# Reading a strand edge: a nanobody on dCTP deaminase

A phenylalanine set among valines is the most distinctive feature of this site on dCTP deaminase (dUMP-forming), an enzyme that converts dCTP to dUMP. Structures and binding outcomes alike are computed here; nothing was measured.

Target, dCTP deaminase: MLLSDRDLRAEISAGRLGIDPFDDSLVQPSSVDVRLDCMFRVFNNTRYTHIDPAQRQDELTSVVEPTKGDPFVLHPGEFVLGSTLEIFSLPGDLAGRLEGKSSLGRLGLLTHSTAGFIDPGFSGHITLELSNVANLPITLWPGMKIGQLCILKLTSPSEHPYGSSGVGSKYQGQRGPTPSRSYQNFIRST

Starting binder, a nanobody: EVQLVESGGGLVQPGGSLRLSCAASGRTSSLNAMAWFRQAPGQEREFVAGINFIRKYILYADSVRGRFTNSRDNSKNTLYLQMNSLRAEDTAVYYCAATSSRIVSLYITASDLDYWGQGTLVTVSS

The two are predicted to dock like this:
Amino acid sequence: MLLSDRDLRAEISAGRLGIDPFDDSLVQPSSVDVRLDCMFRVFNNTRYTHIDPAQRQDELTSVVEPTKGDPFVLHPGEFVLGSTLEIFSLPGDLAGRLEGKSSLGRLGLLTHSTAGFIDPGFSGHITLELSNVANLPITLWPGMKIGQLCILKLTSPSEHPYGSSGVGSKYQGQRGPTPSRSYQNFIRST
Amino acid sequence: EVQLVESGGGLVQPGGSLRLSCAASGRTSSLNAMAWFRQAPGQEREFVAGINFIRKYILYADSVRGRFTNSRDNSKNTLYLQMNSLRAEDTAVYYCAATSSRIVSLYITASDLDYWGQGTLVTVSS
Repeated sequence: MLLSDRDLRAEISAGRLGIDPFDDSLVQPSSVDVRLDCMFRVFNNTRYTHIDPAQRQDELTSVVEPTKGDPFVLHPGEFVLGSTLEIFSLPGDLAGRLEGKSSLGRLGLLTHSTAGFIDPGFSGHITLELSNVANLPITLWPGMKIGQLCILKLTSPSEHPYGSSGVGSKYQGQRGPTPSRSYQNFIRST
Repeated sequence: EVQLVESGGGLVQPGGSLRLSCAASGRTSSLNAMAWFRQAPGQEREFVAGINFIRKYILYADSVRGRFTNSRDNSKNTLYLQMNSLRAEDTAVYYCAATSSRIVSLYITASDLDYWGQGTLVTVSS
């Protein structure tokens, strides 16, 4: 079920599990560490009076990146979207679970607000949901280890992998920190 | 107080590249942010890219992310916009803008900016 370091390396070398760029030193006993990319999405407090999950609010967020040599400084109470440096590709019989790192969690950094489940067949960067729940600013350095990805073997391959027709997949092929597409859940079928 | 002069506009084919420059003069040490906006005929002025010198980040509009690169030459007080993979919809007058006001938010809007250049025309046409 859960892939060990041996299984992870085997799946990567066979080209079944895609990680780009891949750094072998990031493989852990039962996970692979993921790094933070330099691009973030910030919320525009001046464009909308509120967030409505049922509406397409294209100007709700904007992409930022720190200037060369500087970290992104996440202030107390701020919520931003980040991205993994790596692009992941999962075959139809492997699922993923994104976990935070306990050492960062102990500083008050949350790396996702919901379970970070990655469906079989997914391809793209993983969007991070970064929150500072401490009372001090947290420096986020591009390239830092920000989380870890656990890979789970399904008992059988998925019949309808992520991105296949009829599944309602919202984020297949995503690059960088990707804004919410929750409004698509409210589009009525006829 | 601060004068902004854009240069580098011109005619370019789709898929081509162009580099805009914005030279700042006057009391430039007080500037806290600089940005590029653009305006196509009959359209409202649109944010393109910016640099917040206080929070030390670069901001991009979604329409240009991955194609345009914003950078600054501190020694010359010059803001650059490297525009790659140009498309017909990038055709506009591009304006440089700046402010000495403190922008502590993570976003830059046109109302935040006190100083504006005259603009430089970019035409993307085959």

Residues are numbered sequentially along each chain. The phenylalanine is target F72. Near it lie V42, V64 and V73, while charged and polar groups surround this greasy center: R41, E65, D70, H75 and E78. The target strand running from S62 to E65 also offers its backbone for hydrogen bonding.

In the starting model, the binder's CDR2 ran along that strand. The backbones of K56, I58 and Y60 paired with those of target T67, E65 and V63. The R55 side chain bonded to the backbone of V73 and formed a salt bridge with E78, while Y57 and L59 lay against V64. From CDR3, L106 covered V42 and F72, and Y107 rested on N44 and S62. In the framework, D62 formed a salt bridge with target R41.

## R55Y/L59F/T109I

The mutant R55Y/L59F/T109I was predicted to destabilize the complex severely, so the starting design remained the current lead. R55 had held V73 and E78 and lain against H75; L59 had covered S62 and V64; T109, in CDR3, had only grazed T46. None of the three new side chains could be placed reliably in the model. Tyrosine lacks the positive charge needed to keep the salt bridge with E78, but the contacts cannot show which edit did the damage.

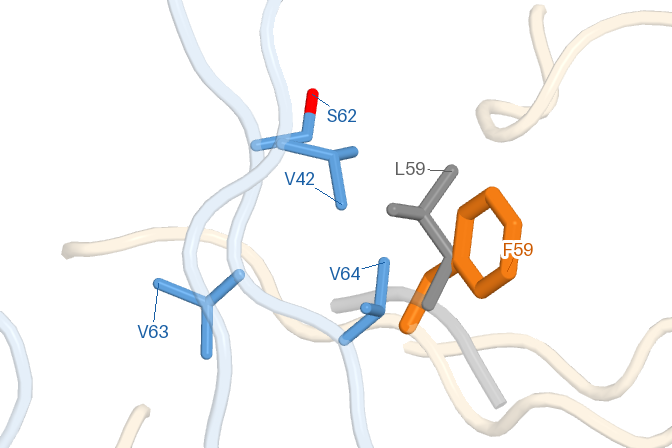
Close-up of L59F near target V42, S62, V63 and V64, with the old side chain gray, the new one orange and the target's residues blue. The close-ups each come from a single predicted structure, whose polar contacts are dashed; the text follows the consensus of the predictions, so the two can differ.

## I54G/Y57R/Y107D

For I54G/Y57R/Y107D, predicted affinity decreased sharply, and the current lead was kept. I54 in CDR2 had made no steady contact with the target, whereas Y57 had lain against V64 and Y107 against N44 and S62. The model gave no trustworthy placement for any replacement. One possible reason is that R57 brought a charge to a spot where the neighbor, V64, is purely hydrophobic.

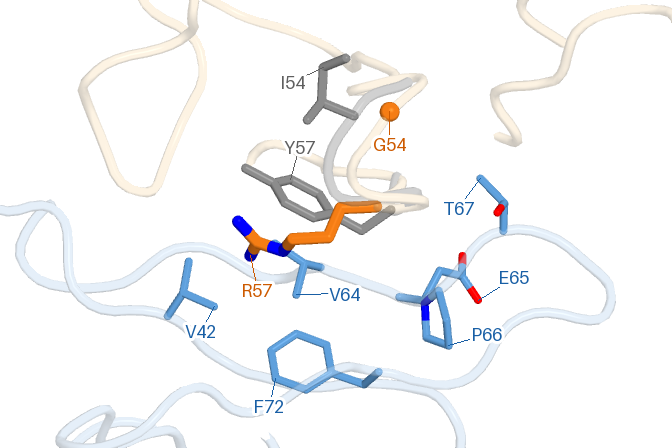
Close-up of Y57R and I54G, laid onto the earlier design's pose, near target V42, V64, E65, P66, T67 and F72.

## Y57L/Y107N

The double mutant Y57L/Y107N was expected to help, by a plain margin, and it became the current lead. L57 kept the contact with V64 and added one with F72. In CDR3, N107 gave up S62 but stayed against N44 and gained a hydrogen bond to it. Leucine's wholly hydrophobic side chain probably suits the valine and phenylalanine, and asparagine's polar one suits N44. Because the edits arrived together, their shares of the gain cannot be separated.

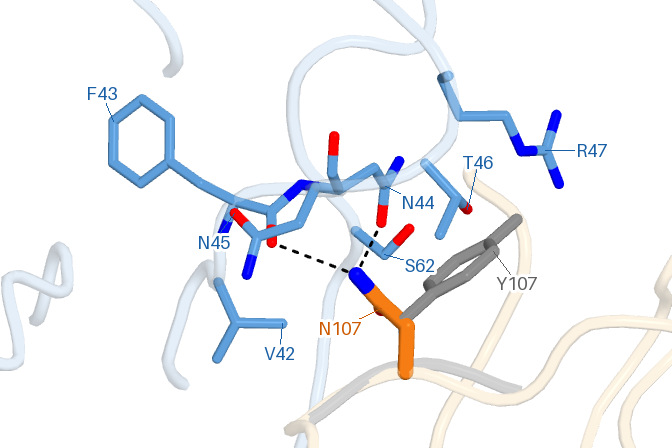
Close-up of Y107N near target V42, F43, N44, N45, T46, R47 and S62.

## R55L/L59F

R55L/L59F was predicted to be harmless: its ranking was about level with the current lead, which stayed in place. L55 lost everything R55 had done at V73, H75 and E78, while F59 still covered V64. Elsewhere, L57 let go of V64, R65 of M39, and N107 of its hydrogen bond to N44. In return, I58 settled against E65, Y60 against V63, and the R65 side chain bonded to the backbone of target R175. These gains may have offset the losses.

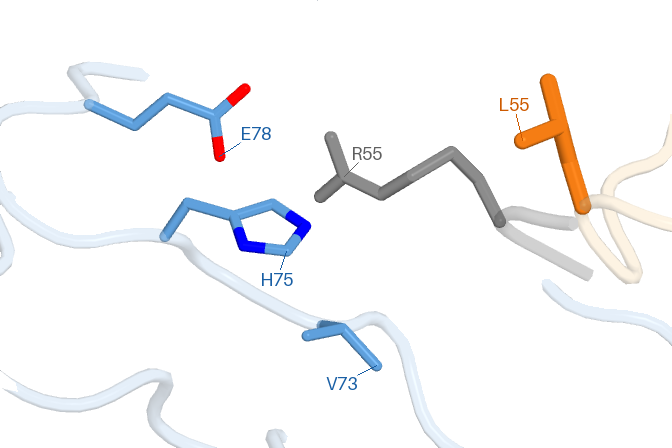
Close-up of R55L near target V73, H75 and E78.

## R55F/L57I

The mutant R55F/L57I was expected to hurt badly, and it was not carried forward. F55 made no steady contact in place of R55's bonds to V73 and E78. I57 had only fleeting contact with V64, E65, P66 and T67, and none with F72. R65 also lost M39, although Y60 gained a hydrogen bond to E65. Isoleucine is as hydrophobic as leucine but differently shaped, so a poorer fit against V64 and F72 is a plausible reason, though the paired edit at 55 leaves this unproven.

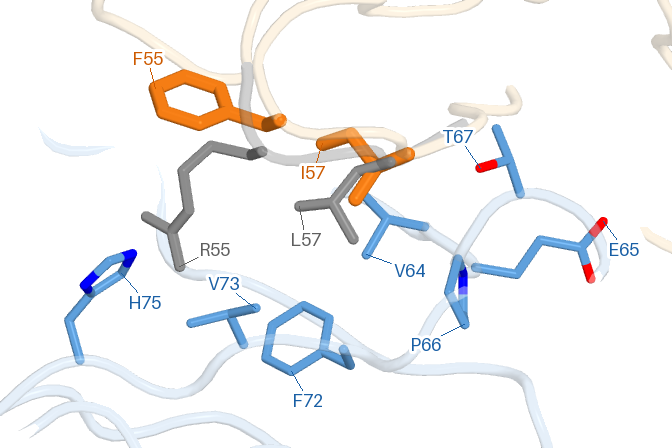
Close-up of L57I and R55F near target V64, E65, P66, T67, F72, V73 and H75.

## I58W/I103S/N107T

With I58W/I103S/N107T, predicted affinity increased plainly, and this mutant became the current lead. At 58, the backbone pairing with E65 survived the edit, and the tryptophan side chain covered both E65 and T67, where isoleucine had reached only T67. T107 kept the hydrogen bond and the close contact with N44. Residue 103, in CDR3, had no steady contact before or after. I51 now rested on T67, while R55 moved off H75. Tryptophan's larger surface may account for the improvement, but no mutant tested it alone.

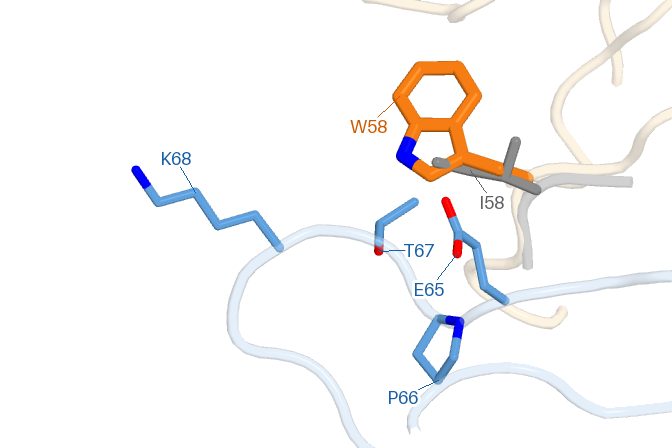
Close-up of I58W near target E65, P66, T67 and K68.

## F53I/L113M

F53I/L113M was predicted to be harmless, with no real change in affinity, and the current lead stood. F53 in CDR2 and L113 in CDR3 had no steady target contact, and neither did their replacements. Small shifts appeared around them: R55 returned to H75 and L57 reached P66, but Y60 lost E65. Swapping one hydrophobic residue for another away from the interface would be expected to matter little.

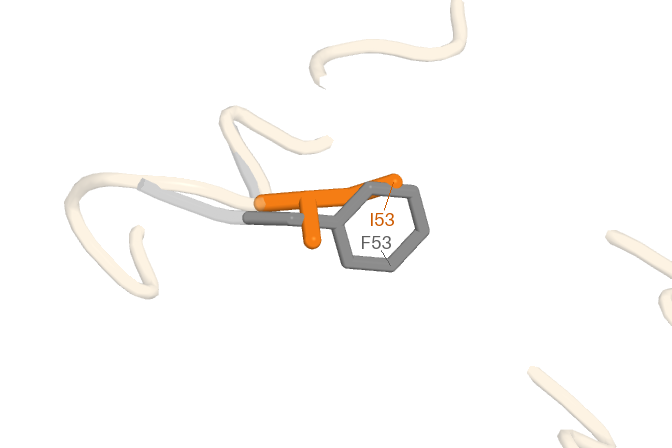
Close-up of F53I, with no target residue close enough to be drawn.

## I51Q/K56T/L106M

The triple mutant I51Q/K56T/L106M was predicted to be very harmful, and the current lead was retained. Q51 kept only a trace of I51's contact with T67. T56 preserved both backbone hydrogen bonds to T67 but no longer reached D70. M106 actually gained ground, covering F72 as well as V42, and R55 regained H75. A likely contributor is the loss of lysine's positive charge beside the acidic D70, although Q51 may share the blame.

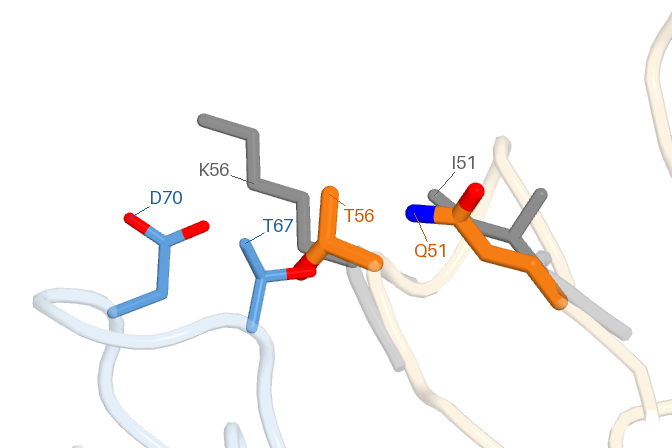
Close-up of K56T and I51Q near target T67 and D70.

## I54A/S101N/S105G

I54A/S101N/S105G left predicted affinity about where it was, so the current lead did not change. None of these positions, one in CDR2 and two in CDR3, had a steady contact with the target before or after the edit. The only shift recorded was R55 coming back to H75. Residues that do not meet the target have little direct effect to lose, which probably explains the flat result.

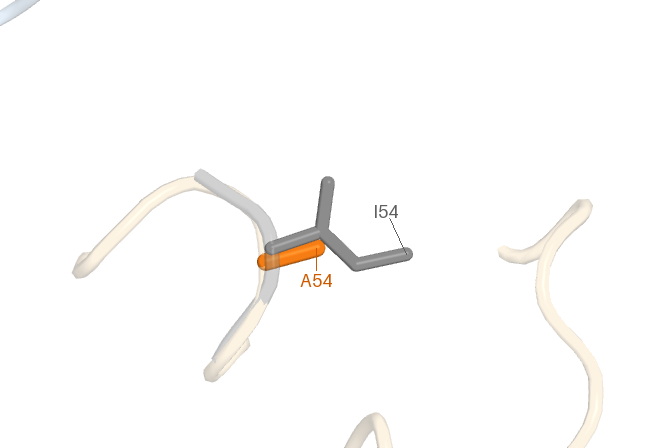
Close-up of I54A, with no target residue close enough to be drawn.

## R55K/L59I/L106V

R55K/L59I/L106V was also predicted to be harmless, ranking level with the current lead, which was kept. K55 retained the positive charge but lost the contacts with V73 and E78. I59 still covered V64, and V106 still covered V42. The two hydrophobic swaps preserved the character of the surface, which may be why the mutant held up. The contacts do not explain why losing R55's bonds carried no visible cost.

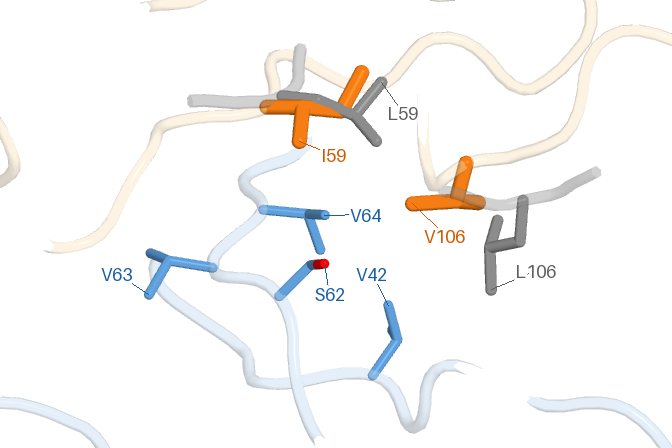
Close-up of L59I and L106V near target V42, S62, V63 and V64.

## K56G/W58S

K56G/W58S was predicted to destabilize the complex by a large margin, leaving the current lead in place. Both residues kept their backbone hydrogen bonds, G56 to T67 and S58 to E65. What vanished was side-chain contact: lysine's with D70 and tryptophan's with E65 and T67. The disturbance spread, as I51 left T67, Y60 lost its backbone pairing with V63, and D62 lost its salt bridge with R41. L57 gained only P66. Glycine and serine are probably too small to cover this stretch, though the two effects cannot be told apart.

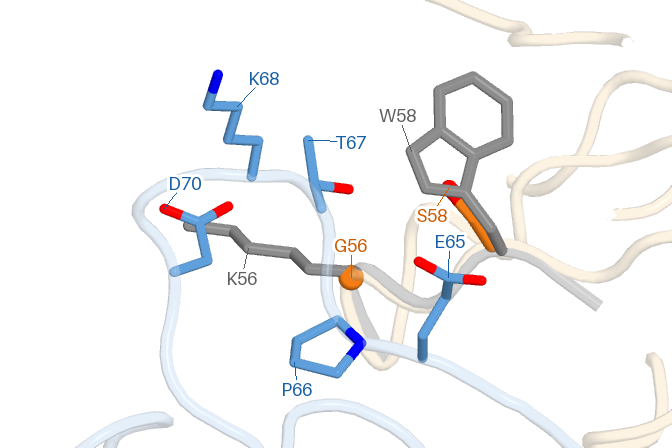
Close-up of W58S and K56G near target E65, P66, T67, K68 and D70.

## R55E/L57T/T107L

For R55E/L57T/T107L, predicted affinity decreased plainly, and the mutant was set aside. E55 exchanged the bonds to V73 and E78 for a hydrogen bond to H75. T57 left V64 and F72 and lay against E65 instead. L107 touched N44 and S62 but lost the hydrogen bond to N44, and Y60 lost E65. Threonine is smaller and more polar than leucine, so it may have been a weaker partner for the hydrophobic pair; the other two edits could also have contributed.

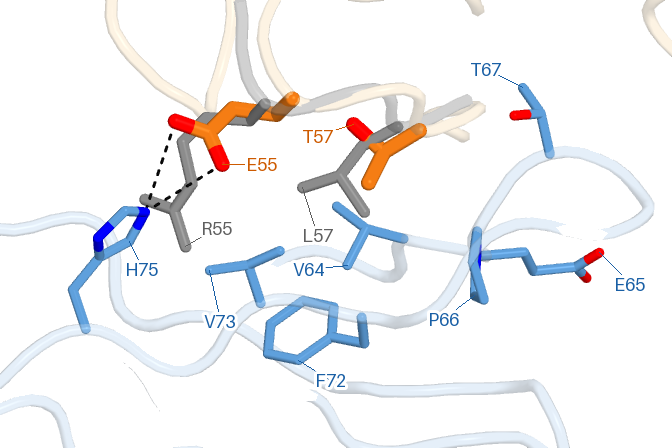
Close-up of L57T and R55E near target V64, E65, P66, T67, F72, V73 and H75.

## I51H/T107Y

The mutant I51H/T107Y was expected to hurt, by a plain margin, and the current lead survived. This happened despite a richer set of contacts at 107, where tyrosine lay against F43 and N44 and its side chain bonded to T46 and to the backbones of N45 and T46. W58 also gained a hydrogen bond to T67, R55 regained H75, and L57 reached P66. On the other side, H51 had little left of the T67 contact, K56 left D70, and Y60 left E65. Histidine's greater polarity may have suited position 51 poorly, but the contacts alone do not settle the matter.

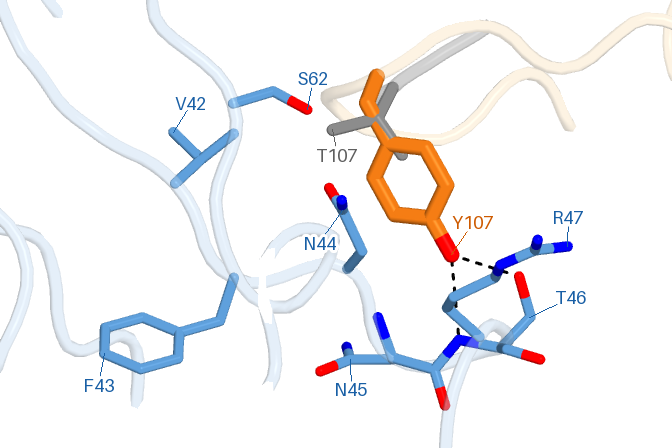
Close-up of T107Y near target V42, F43, N44, N45, T46, R47 and S62.

## I51V/L59A/T107R

I51V/L59A/T107R brought no meaningful change in predicted affinity, and the current lead was kept. V51 only brushed T67, and A59 had slight contact with V63 and V64 where leucine had covered V64. R107 gave up the hydrogen bond to N44 but lay against N44 and S62 and formed a salt bridge with E59, even though it also came near the like-charged R47. R55 regained H75. The new salt bridge may have compensated for the thinner hydrophobic contact.

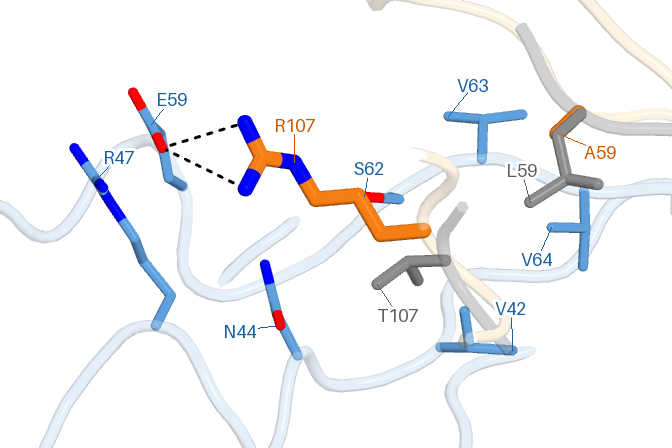
Close-up of T107R and L59A near target V42, N44, R47, E59, S62, V63 and V64.

## I51N/R55E/L57F

I51N/R55E/L57F was predicted to be severely harmful, and it did not displace the current lead. The edits replaced I51 at T67, R55 at V73 and E78, and L57 at V64 and F72. None of the new side chains had a dependable position in the model. E55 would put a negative charge where arginine had paired with the negative E78, so repulsion is a reasonable suspicion, but not an isolated cause.

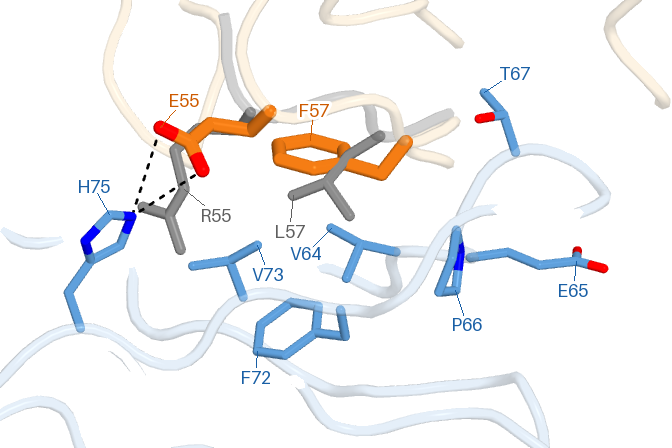
Close-up of L57F and R55E near target V64, E65, P66, T67, F72, V73 and H75.

## The best design

The best design overall was the mutant that combined Y57L, I58W, I103S and Y107T relative to the start. Its predicted improvement over the starting design was large, although confidence in the modelled interface was only moderate.

Best binder: EVQLVESGGGLVQPGGSLRLSCAASGRTSSLNAMAWFRQAPGQEREFVAGINFIRKLWLYADSVRGRFTNSRDNSKNTLYLQMNSLRAEDTAVYYCAATSSRSVSLTITASDLDYWGQGTLVTVSS

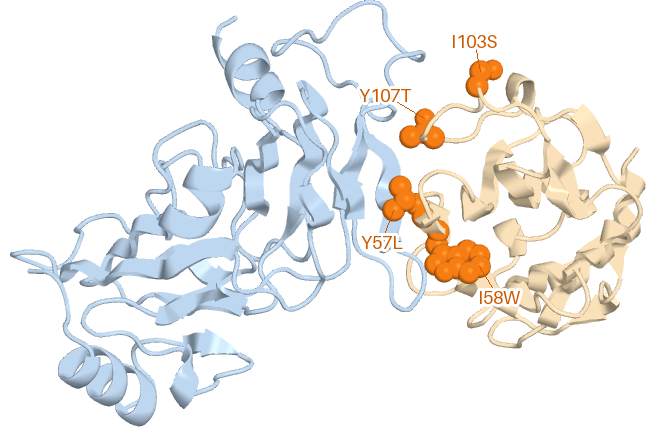
The whole complex, with the target pale blue, the binder pale orange, and the side chains that differ from the start shown as orange spheres.

## What this site wants from a binder

The predictions favor a CDR2 that runs along the target strand and covers it with well-chosen side chains. Backbone pairing with E65 and T67 was not enough by itself: it persisted in K56G/W58S, which still fared far worse.

Position 57 faces V64 and F72, and leucine is the favored choice. Arginine, isoleucine, threonine and phenylalanine all appeared in losing mutants, though always with other edits. Position 58 favors a broad aromatic side chain over E65 and T67. Position 56 favors lysine near D70, since both mutants that removed it were predicted to be much worse. Position 51 seems to want a hydrophobic residue: valine was tolerated, while glutamine, histidine and asparagine each came with a loss.

Some positions are more forgiving. At 59, isoleucine, alanine and phenylalanine each appeared in a mutant that held level, though phenylalanine was also in one that failed. At 106, valine passed, while methionine's one trial was clouded by its companions. At 107, a small polar residue that bonds to N44 is favored; arginine was tolerated, but aspartate, leucine and tyrosine came with losses.

R55 makes attractive contacts with V73 and E78, yet leucine and lysine replaced it in mutants that held level, so it looks useful rather than essential. Glutamate there is best avoided, as both mutants carrying it lost ground. The framework residues Y60, D62 and R65 were never edited, so their contacts with V63, R41 and M39 are sensible to preserve but remain untested.